# Mutating a nanobody against a bacterial methyltransferase

A phenylalanine projects from a helix of this Terrabacteria group methyltransferase, amid aliphatic and charged side chains, and the starting nanobody gathered around its ring. Nothing here was measured: every structure and outcome is a prediction.

Target sequence: MRIFVNHHSDSSTIHASVTNIIQKEIDHRLDTLDCYLLFSKRIEQLKINILKFFIEAKALNKQIIGYGAPAKGNTLLNYCGIGKEFLAYTVDKNPHKQNLLLPGTRIPIKSPEEIKRTKPDYILILPWNLKDEIMKECSFIREWGGKFLVTIPEVEVIEP

Starting nanobody, numbered sequentially rather than by an antibody scheme: QVQLVESGGGLVQAGASLRLSCAASGSTSDTEIHYVGWYRQAPGKQRELVAAILDLFDLPNYADSVKGRFTISRDRAKNMVYLQMNSLKPEDTAVYYCNFNYEYRGKRYNSWGQGTQVTVSS

The two are predicted to dock like this:
């Protein structure tokens, strides 16, 4: 079994890296200090808002699944501590990725056909730069009242 | 070190649009970008943040004065950063500077461009 120490959620490492950036800017008295402070708070607030959404959805027995398996999306899930208990699976059109697991969280990657079988309440769009394409491809979720979820730059629910 | 060249500034009337570009060069596989952004400085004022993208999640942030009007974007393949400025106002008049914050072999750097002038007449 692979040792998970190297695949811990990167949350503490990410926070330490951001904090270290802030300390170096203070030590050099650079005029970008406000930018560093704003990003540190911004990232922490984003994590809180994402977790709040997932916790509330689970309390209401709403199903959230992912679309895609991009590196940045997987980093976000690990940073937030969003595992299988919150995101049951993600889908990817690439058959070479199907039936594999996302690194760290071990969320299963399935065929997009699974969406019609489970009829999720929300599809989290992990490759947020492809939001419009994915919403067009998955507009059929309207048939059962499904909605899209994006988390970057802010948590937002988008109607199909 | 990463070198930056801004372009796209000019003289425009209020309500117009401009697109600023920042071309970055000199980065290697050992260069870790932490954030990229745009600052501006009007005569007699301090340099202020306009917009930035944190490399982690490509998370954008904007000054309150430009939210809804300006959009920062990045093309990683071309090493370009853009600032789309819509609905320009006279108070947007300033020299605009591109900024890259990065790490190279464990040392932190800030690179700045030469600046590009944006002038908005009423």
């Amino acid at each position: 079994m692979r040792i998970f120490v190297n695949h811990h959620s990167d949350s503490s490492t990410i926070h330490a890296s951001v904090t270290n950036i802030i300390q170096k800017e203070i030590d050099h008295r650079l005029d970008t200090l406000d930018c560093y402070l704003l990003f540190s708070k911004r990232i922490e607030q984003l994590k809180i808002n994402i977790l709040k959404f997932f916790i509330e959805a689970k309390a209401l027995n709403k199903q959230i699944i992912g679309y895609g398996a991009p590196a940045k999306g997987n980093t976000l899930l690990n940073y937030c501590g969003i595992g299988k208990e919150f995101l049951a699976y993600t889908v990817d059109k690439n058959p070479h990725k199907q039936n594999l697991l996302l690194p760290g969280t071990r969320i299963p990657i399935k065929s997009p056909e699974e969406i019609k079988r489970t009829k999720p309440d929300y599809i989290l769009i992990l490759p947020w730069n492809l939001k419009d394409e994915i919403m067009k491809e998955c507009s059929f979720i309207r048939e059962w009242g499904g909605k899209f979820l994006v988390t970057i730059p802010e948590v937002e629910v988008i109607e199909p | 070190q990463v070198q930056l060249v801004e372009s796209g500034g000019g003289l425009v009337q209020a309500g117009a649009s401009l697109r600023l570009s920042c071309a970055a060069s000199g980065s290697t596989s050992d260069t870790e970008i932490h954030y990229v952004g745009w600052y501006r400085q009007a005569p007699g004022k301090q340099r202020e943040l306009v917009a930035a993208i944190l490399d982690l999640f490509d998370l954008p942030n904007y000054a309150d004065s430009v939210k809804g009007r300006f959009t920062i974007s990045r093309d990683r393949a071309k090493n370009m950063v853009y600032l789309q400025m819509n609905s320009l106002k006279p108070e947007d008049t300033a020299v605009y500077y591109c900024n890259f914050n990065y790490e190279y072999r464990g040392k932190r750097y800030n690179s700045w461009g030469q600046g590009t002038q944006v002038t908005v007449s009423s």

That phenylalanine, target F39, touched binder Y35 in CDR1 and A52, L54 and N61 in CDR2. Binder F57 and L59, also in CDR2, covered nearby hydrophobic surface.

## Step 1: L54Q/L59I

The CDR2 pair L54Q/L59I scored below the starting sequence. Binder L54 had rested on target F39 and I43, and L59 on target R42, I43, L46 and P153, but the variant could not be placed reliably. A polar amide or an altered branch point may have fitted this greasy surface poorly.

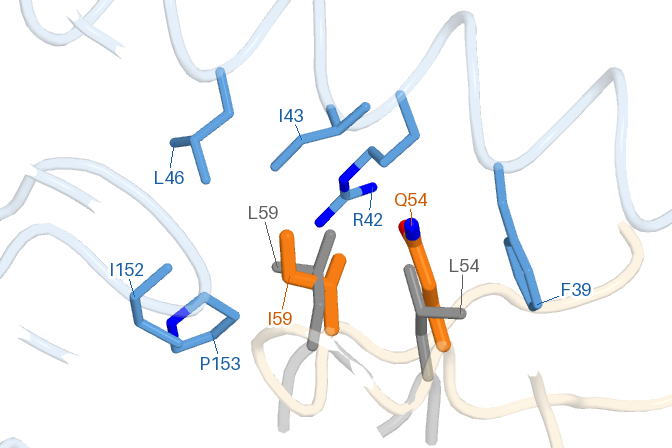
L54Q/L59I near target F39, R42, I43 and L46, with old side chains gray, new ones orange and target residues blue. Throughout, dashed lines are the polar contacts of just the one model drawn; a bond that most other predictions lack is treated as absent in the text.

## Step 2: D55E

Predicted affinity increased with D55E in CDR2, which entered the parent sequence, the best design so far. Glutamate kept aspartate's salt bridge and backbone hydrogen bond to target K72, but the nanobody shifted. Binder E32, H34 and L56 reached target R29, while binder F57 left target W128 and I152. The extra methylene may have allowed this movement without breaking the charge pair.

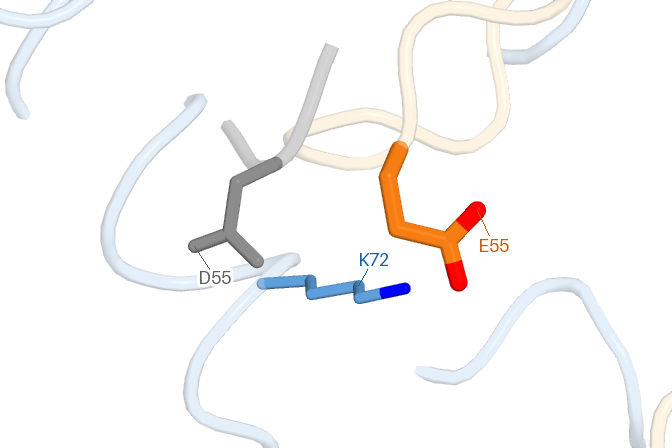
D55E beside target K72.

## Step 3: Y35N/F57S

Y35N/F57S had a strongly negative predicted effect. In the parent sequence, binder Y35 hydrogen-bonded to target D31 and touched C35, while binder F57 lay against target I26, T75, L76 and Y79. No dependable arrangement emerged for the variant, plausibly because small polar groups could not fill the space left by the rings.

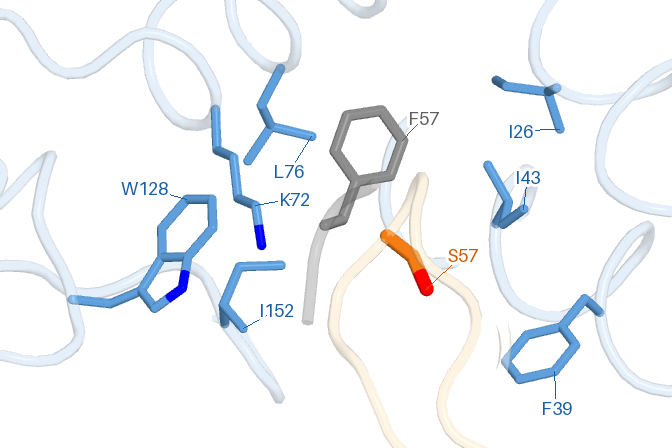
F57S laid onto the earlier pose, with target I26, I43, L76 and W128.

## Step 4: Y35N

On its own, Y35N scored below the parent sequence. The asparagine found no lasting partner, the nanobody moved, and binder E32, H34 and L56 lost target R29. The decline was smaller than in step 3, suggesting that F57S had carried a cost of its own.

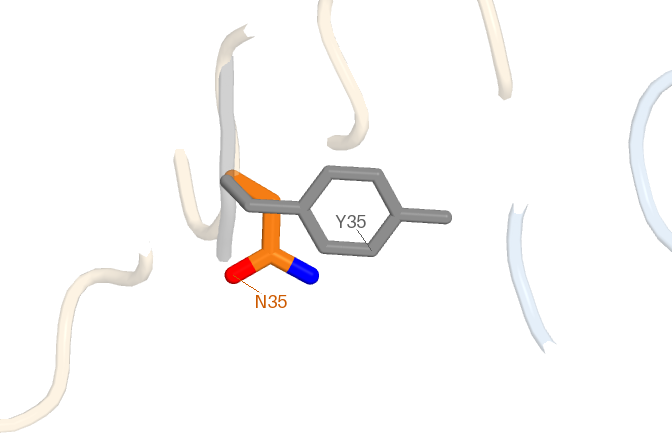
Y35N with the old binder laid onto the new pose and no target residue near enough to draw.

## Step 5: Y35N/R108K

With Y35N/R108K, predicted affinity increased greatly, and both mutations joined the parent sequence. Binder N35 hydrogen-bonded to the backbone of target R29 and touched C35. In CDR3, K108 kept arginine's salt bridge to target D31 and its hydrogen bond to the H28 backbone, but gave up the other H28 contacts. Binder H34 replaced N101 as a hydrogen-bond partner of target D31, and binder Y39 bonded to target D34.

The same asparagine had therefore fared very differently alongside lysine. Perhaps the slimmer cation let this polar network rearrange, although R108K was never tried alone.

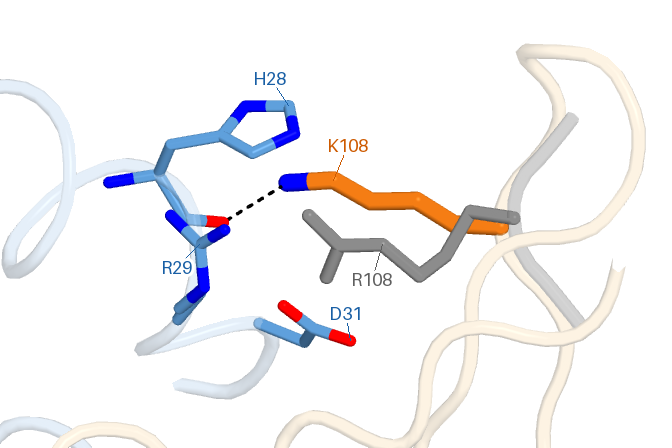
R108K with target H28, R29 and D31.

## Step 6: H34L

H34L in CDR1 made the nanobody less likely to bind, by the model. Leucine still touched target R29 but lost histidine's contact and hydrogen bond with D31. The bond from binder Y39 to target D34 also disappeared. A hydrocarbon side chain cannot donate a hydrogen bond, which probably mattered beside this carboxylate.

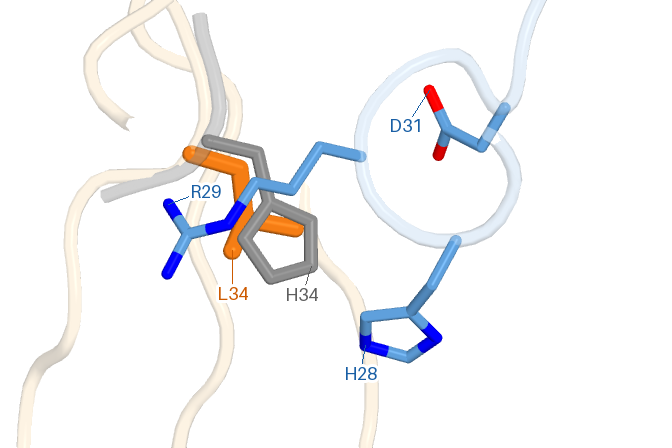
H34L with target H28, R29 and D31.

## Step 7: F57L

F57L left predicted affinity essentially unchanged and was not carried forward. Of the ring's partners, leucine retained only target L76, and binder D58 stopped leaning on target K72. Meanwhile binder L54 reached target R29, and binder L56 reached target E25 and T75. These gains may have offset the smaller side chain, which, unlike serine, remained hydrophobic.

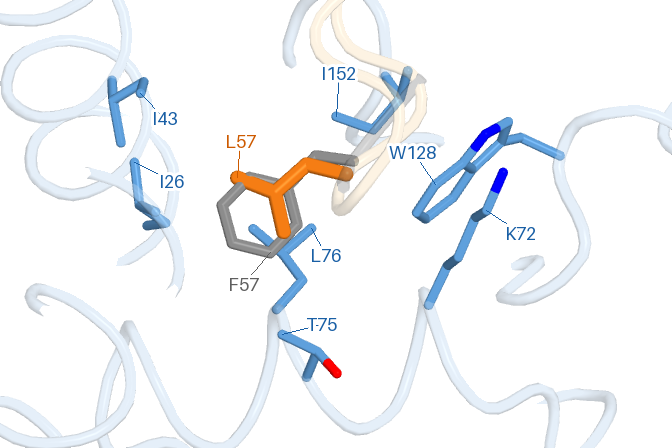
F57L among target I26, T75, L76 and W128.

## Step 8: L56I/N110S

L56I/N110S scored above the parent sequence and replaced it. In CDR2, isoleucine kept leucine's contacts with target I26 and R29 and added E25. Elsewhere, binder N35 gained a hydrogen bond to the target L30 backbone, and binder L54 and L59 reached target R29 and F39, respectively. CDR3 position 110 had no persistent target contact before or after. Better packing by isoleucine is thus plausible, but neither mutation was isolated.

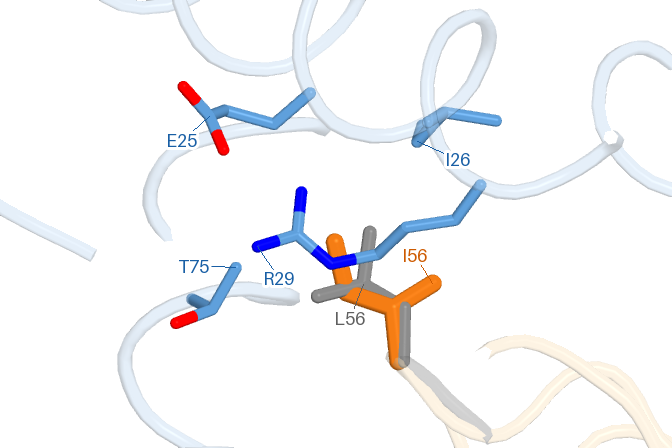
L56I with target E25, I26, R29 and T75.

## Step 9: A52P

A52P was predicted to destabilize the complex severely. Proline touched target F39 as alanine had, but the nanobody shifted and binder H34 lost target R29 and D31. Proline restricts the backbone and lacks an amide hydrogen, so it may have distorted the base of CDR2.

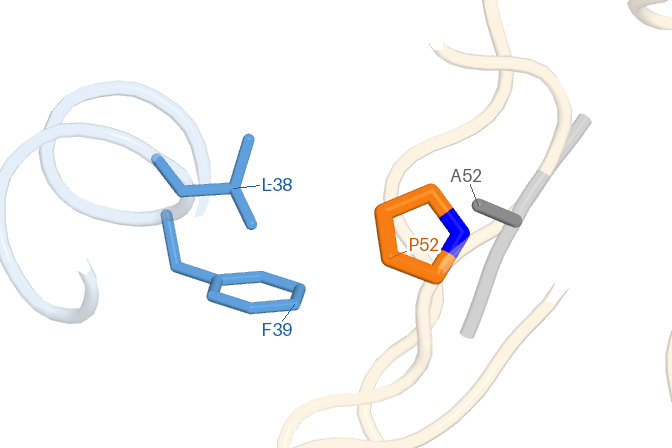
A52P beside target L38 and F39.

## Step 10: N61Y

Predicted affinity decreased sharply with N61Y. Tyrosine preserved the contacts with target L38, F39 and R42, but not asparagine's hydrogen bond to the L38 backbone. As the nanobody moved, binder E32 and H34 lost target R29, and H34 lost its bond to target D31. Fresh hydrophobic contacts elsewhere apparently could not compensate.

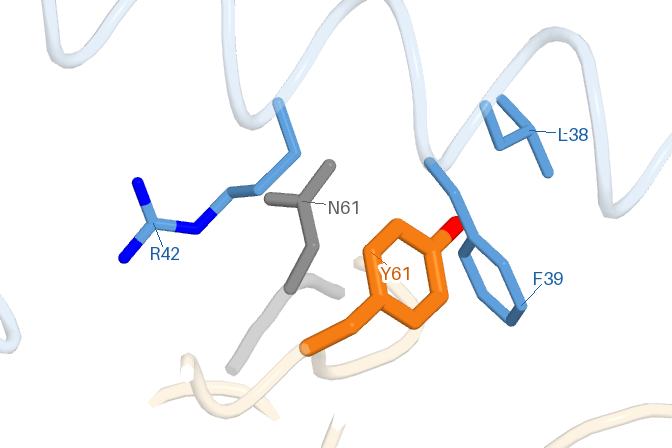
N61Y with target L38, F39 and R42.

## Step 11: P60E/K108T

P60E/K108T scored far below the parent sequence. In CDR2, proline's contact with target P153 gave way to a backbone hydrogen bond with target R42. Threonine lost lysine's hold on target H28 and D31, and in the shifted complex binder E32 no longer paired with target R29. Either a looser CDR2 or the missing positive charge could have been responsible.

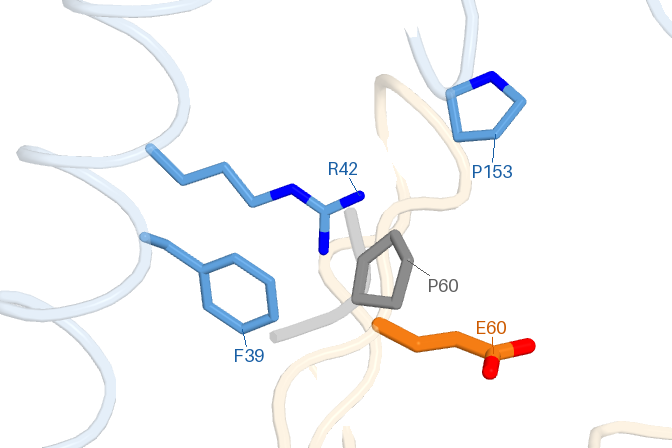
P60E with target F39, R42 and P153.

## Step 12: L54P/I56V

By the model, L54P/I56V was much less likely to bind. Binder L54 had spanned target R29, L30, F39 and I43, while I56 met target E25, I26 and R29. The variant had no trustworthy placement, so its contacts offer no explanation. Both side chains shrank, and proline may also have bent the loop.

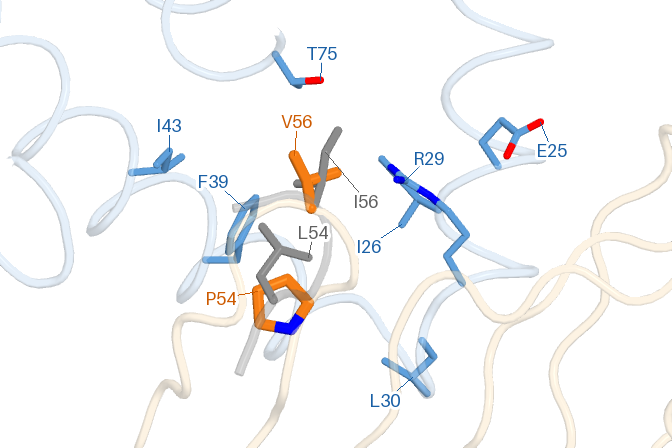
L54P/I56V with target E25, I26, R29, L30, F39 and I43.

## Step 13: I56G/L59V

The predicted effect of I56G/L59V was strongly negative. Glycine removed the side chain facing target E25, I26 and R29, and valine shortened the one facing target F39, R42 and L46. The model settled on no clear binding mode, possibly through lost packing and added loop flexibility.

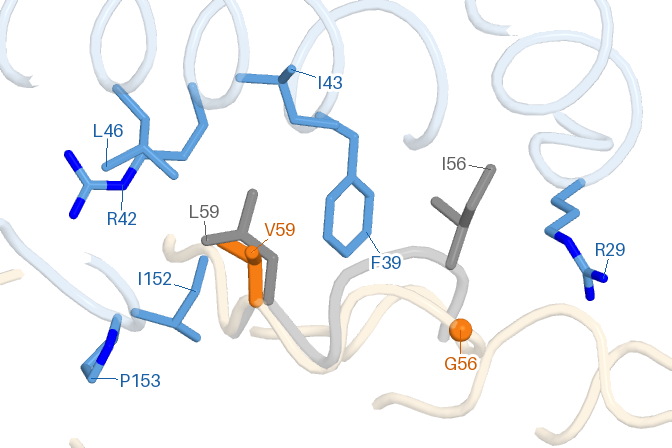
I56G/L59V with target R29, F39, R42 and L46.

## Step 14: A52M

A52M caused a large decrease in predicted affinity. Methionine kept alanine's contact with target F39 and added C35, while binder N35 lost its bond to the target L30 backbone. These modest changes hardly explain so large a drop. Together with A52P, the result suggests that there was little room beyond a methyl group.

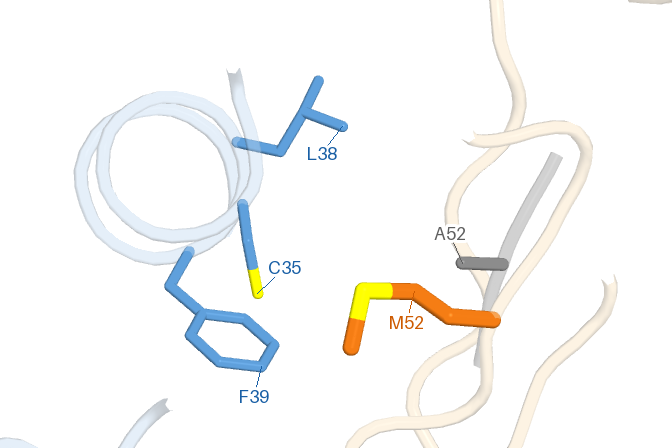
A52M with target C35, L38 and F39.

## Step 15: L59Y/K108D

L59Y/K108D was predicted to destabilize the complex greatly, and its position on the target was uncertain. Tyrosine may have crowded leucine's place against target F39, R42 and L46, while aspartate may have repelled target D31, lysine's former partner. Their shares of the loss could not be separated.

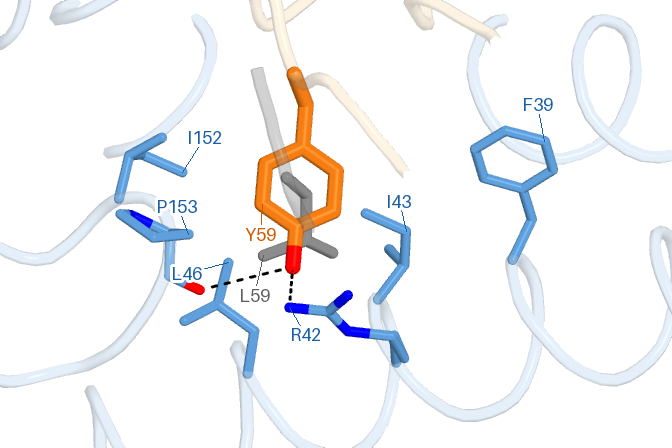
L59Y with target F39, R42, I43 and L46.

## The final design and what the target wants

The best design overall was: QVQLVESGGGLVQAGASLRLSCAASGSTSDTEIHNVGWYRQAPGKQRELVAAILEIFDLPNYADSVKGRFTISRDRAKNMVYLQMNSLKPEDTAVYYCNFNYEYRGKKYSSWGQGTQVTVSS

It carried Y35N/D55E/L56I/R108K/N110S and scored far above the starting nanobody.

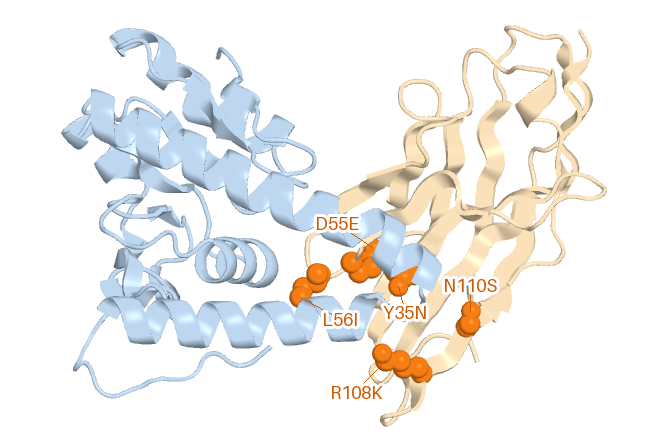
The final complex, with the target pale blue, the binder pale orange and side chains that differ from the start as orange spheres.

The predictions favored a hydrophobic CDR2 over target I26, F39, I43, L46 and L76. On the binder, that meant a small alanine at 52, leucines at 54 and 59, isoleucine at 56, and phenylalanine or leucine at 57.

Around this core they favored matched polar partners: binder E55 and D58 at target K72, binder E32 at target R29, and binder H34 and K108 at target D31. Binder asparagines at 35 and 61 hydrogen-bonded to the target backbone, although N35 was favored only in the company of K108.

The predictions argued against proline or bulk at binder position 52, tyrosine at 61 and leucine at 34. They also disfavored mutation pairs that shrank the CDR2 core, made it polar or removed the positive charge at 108. Extra hydrophobic contact was generally a poor trade when it cost the polar network around target R29 and D31.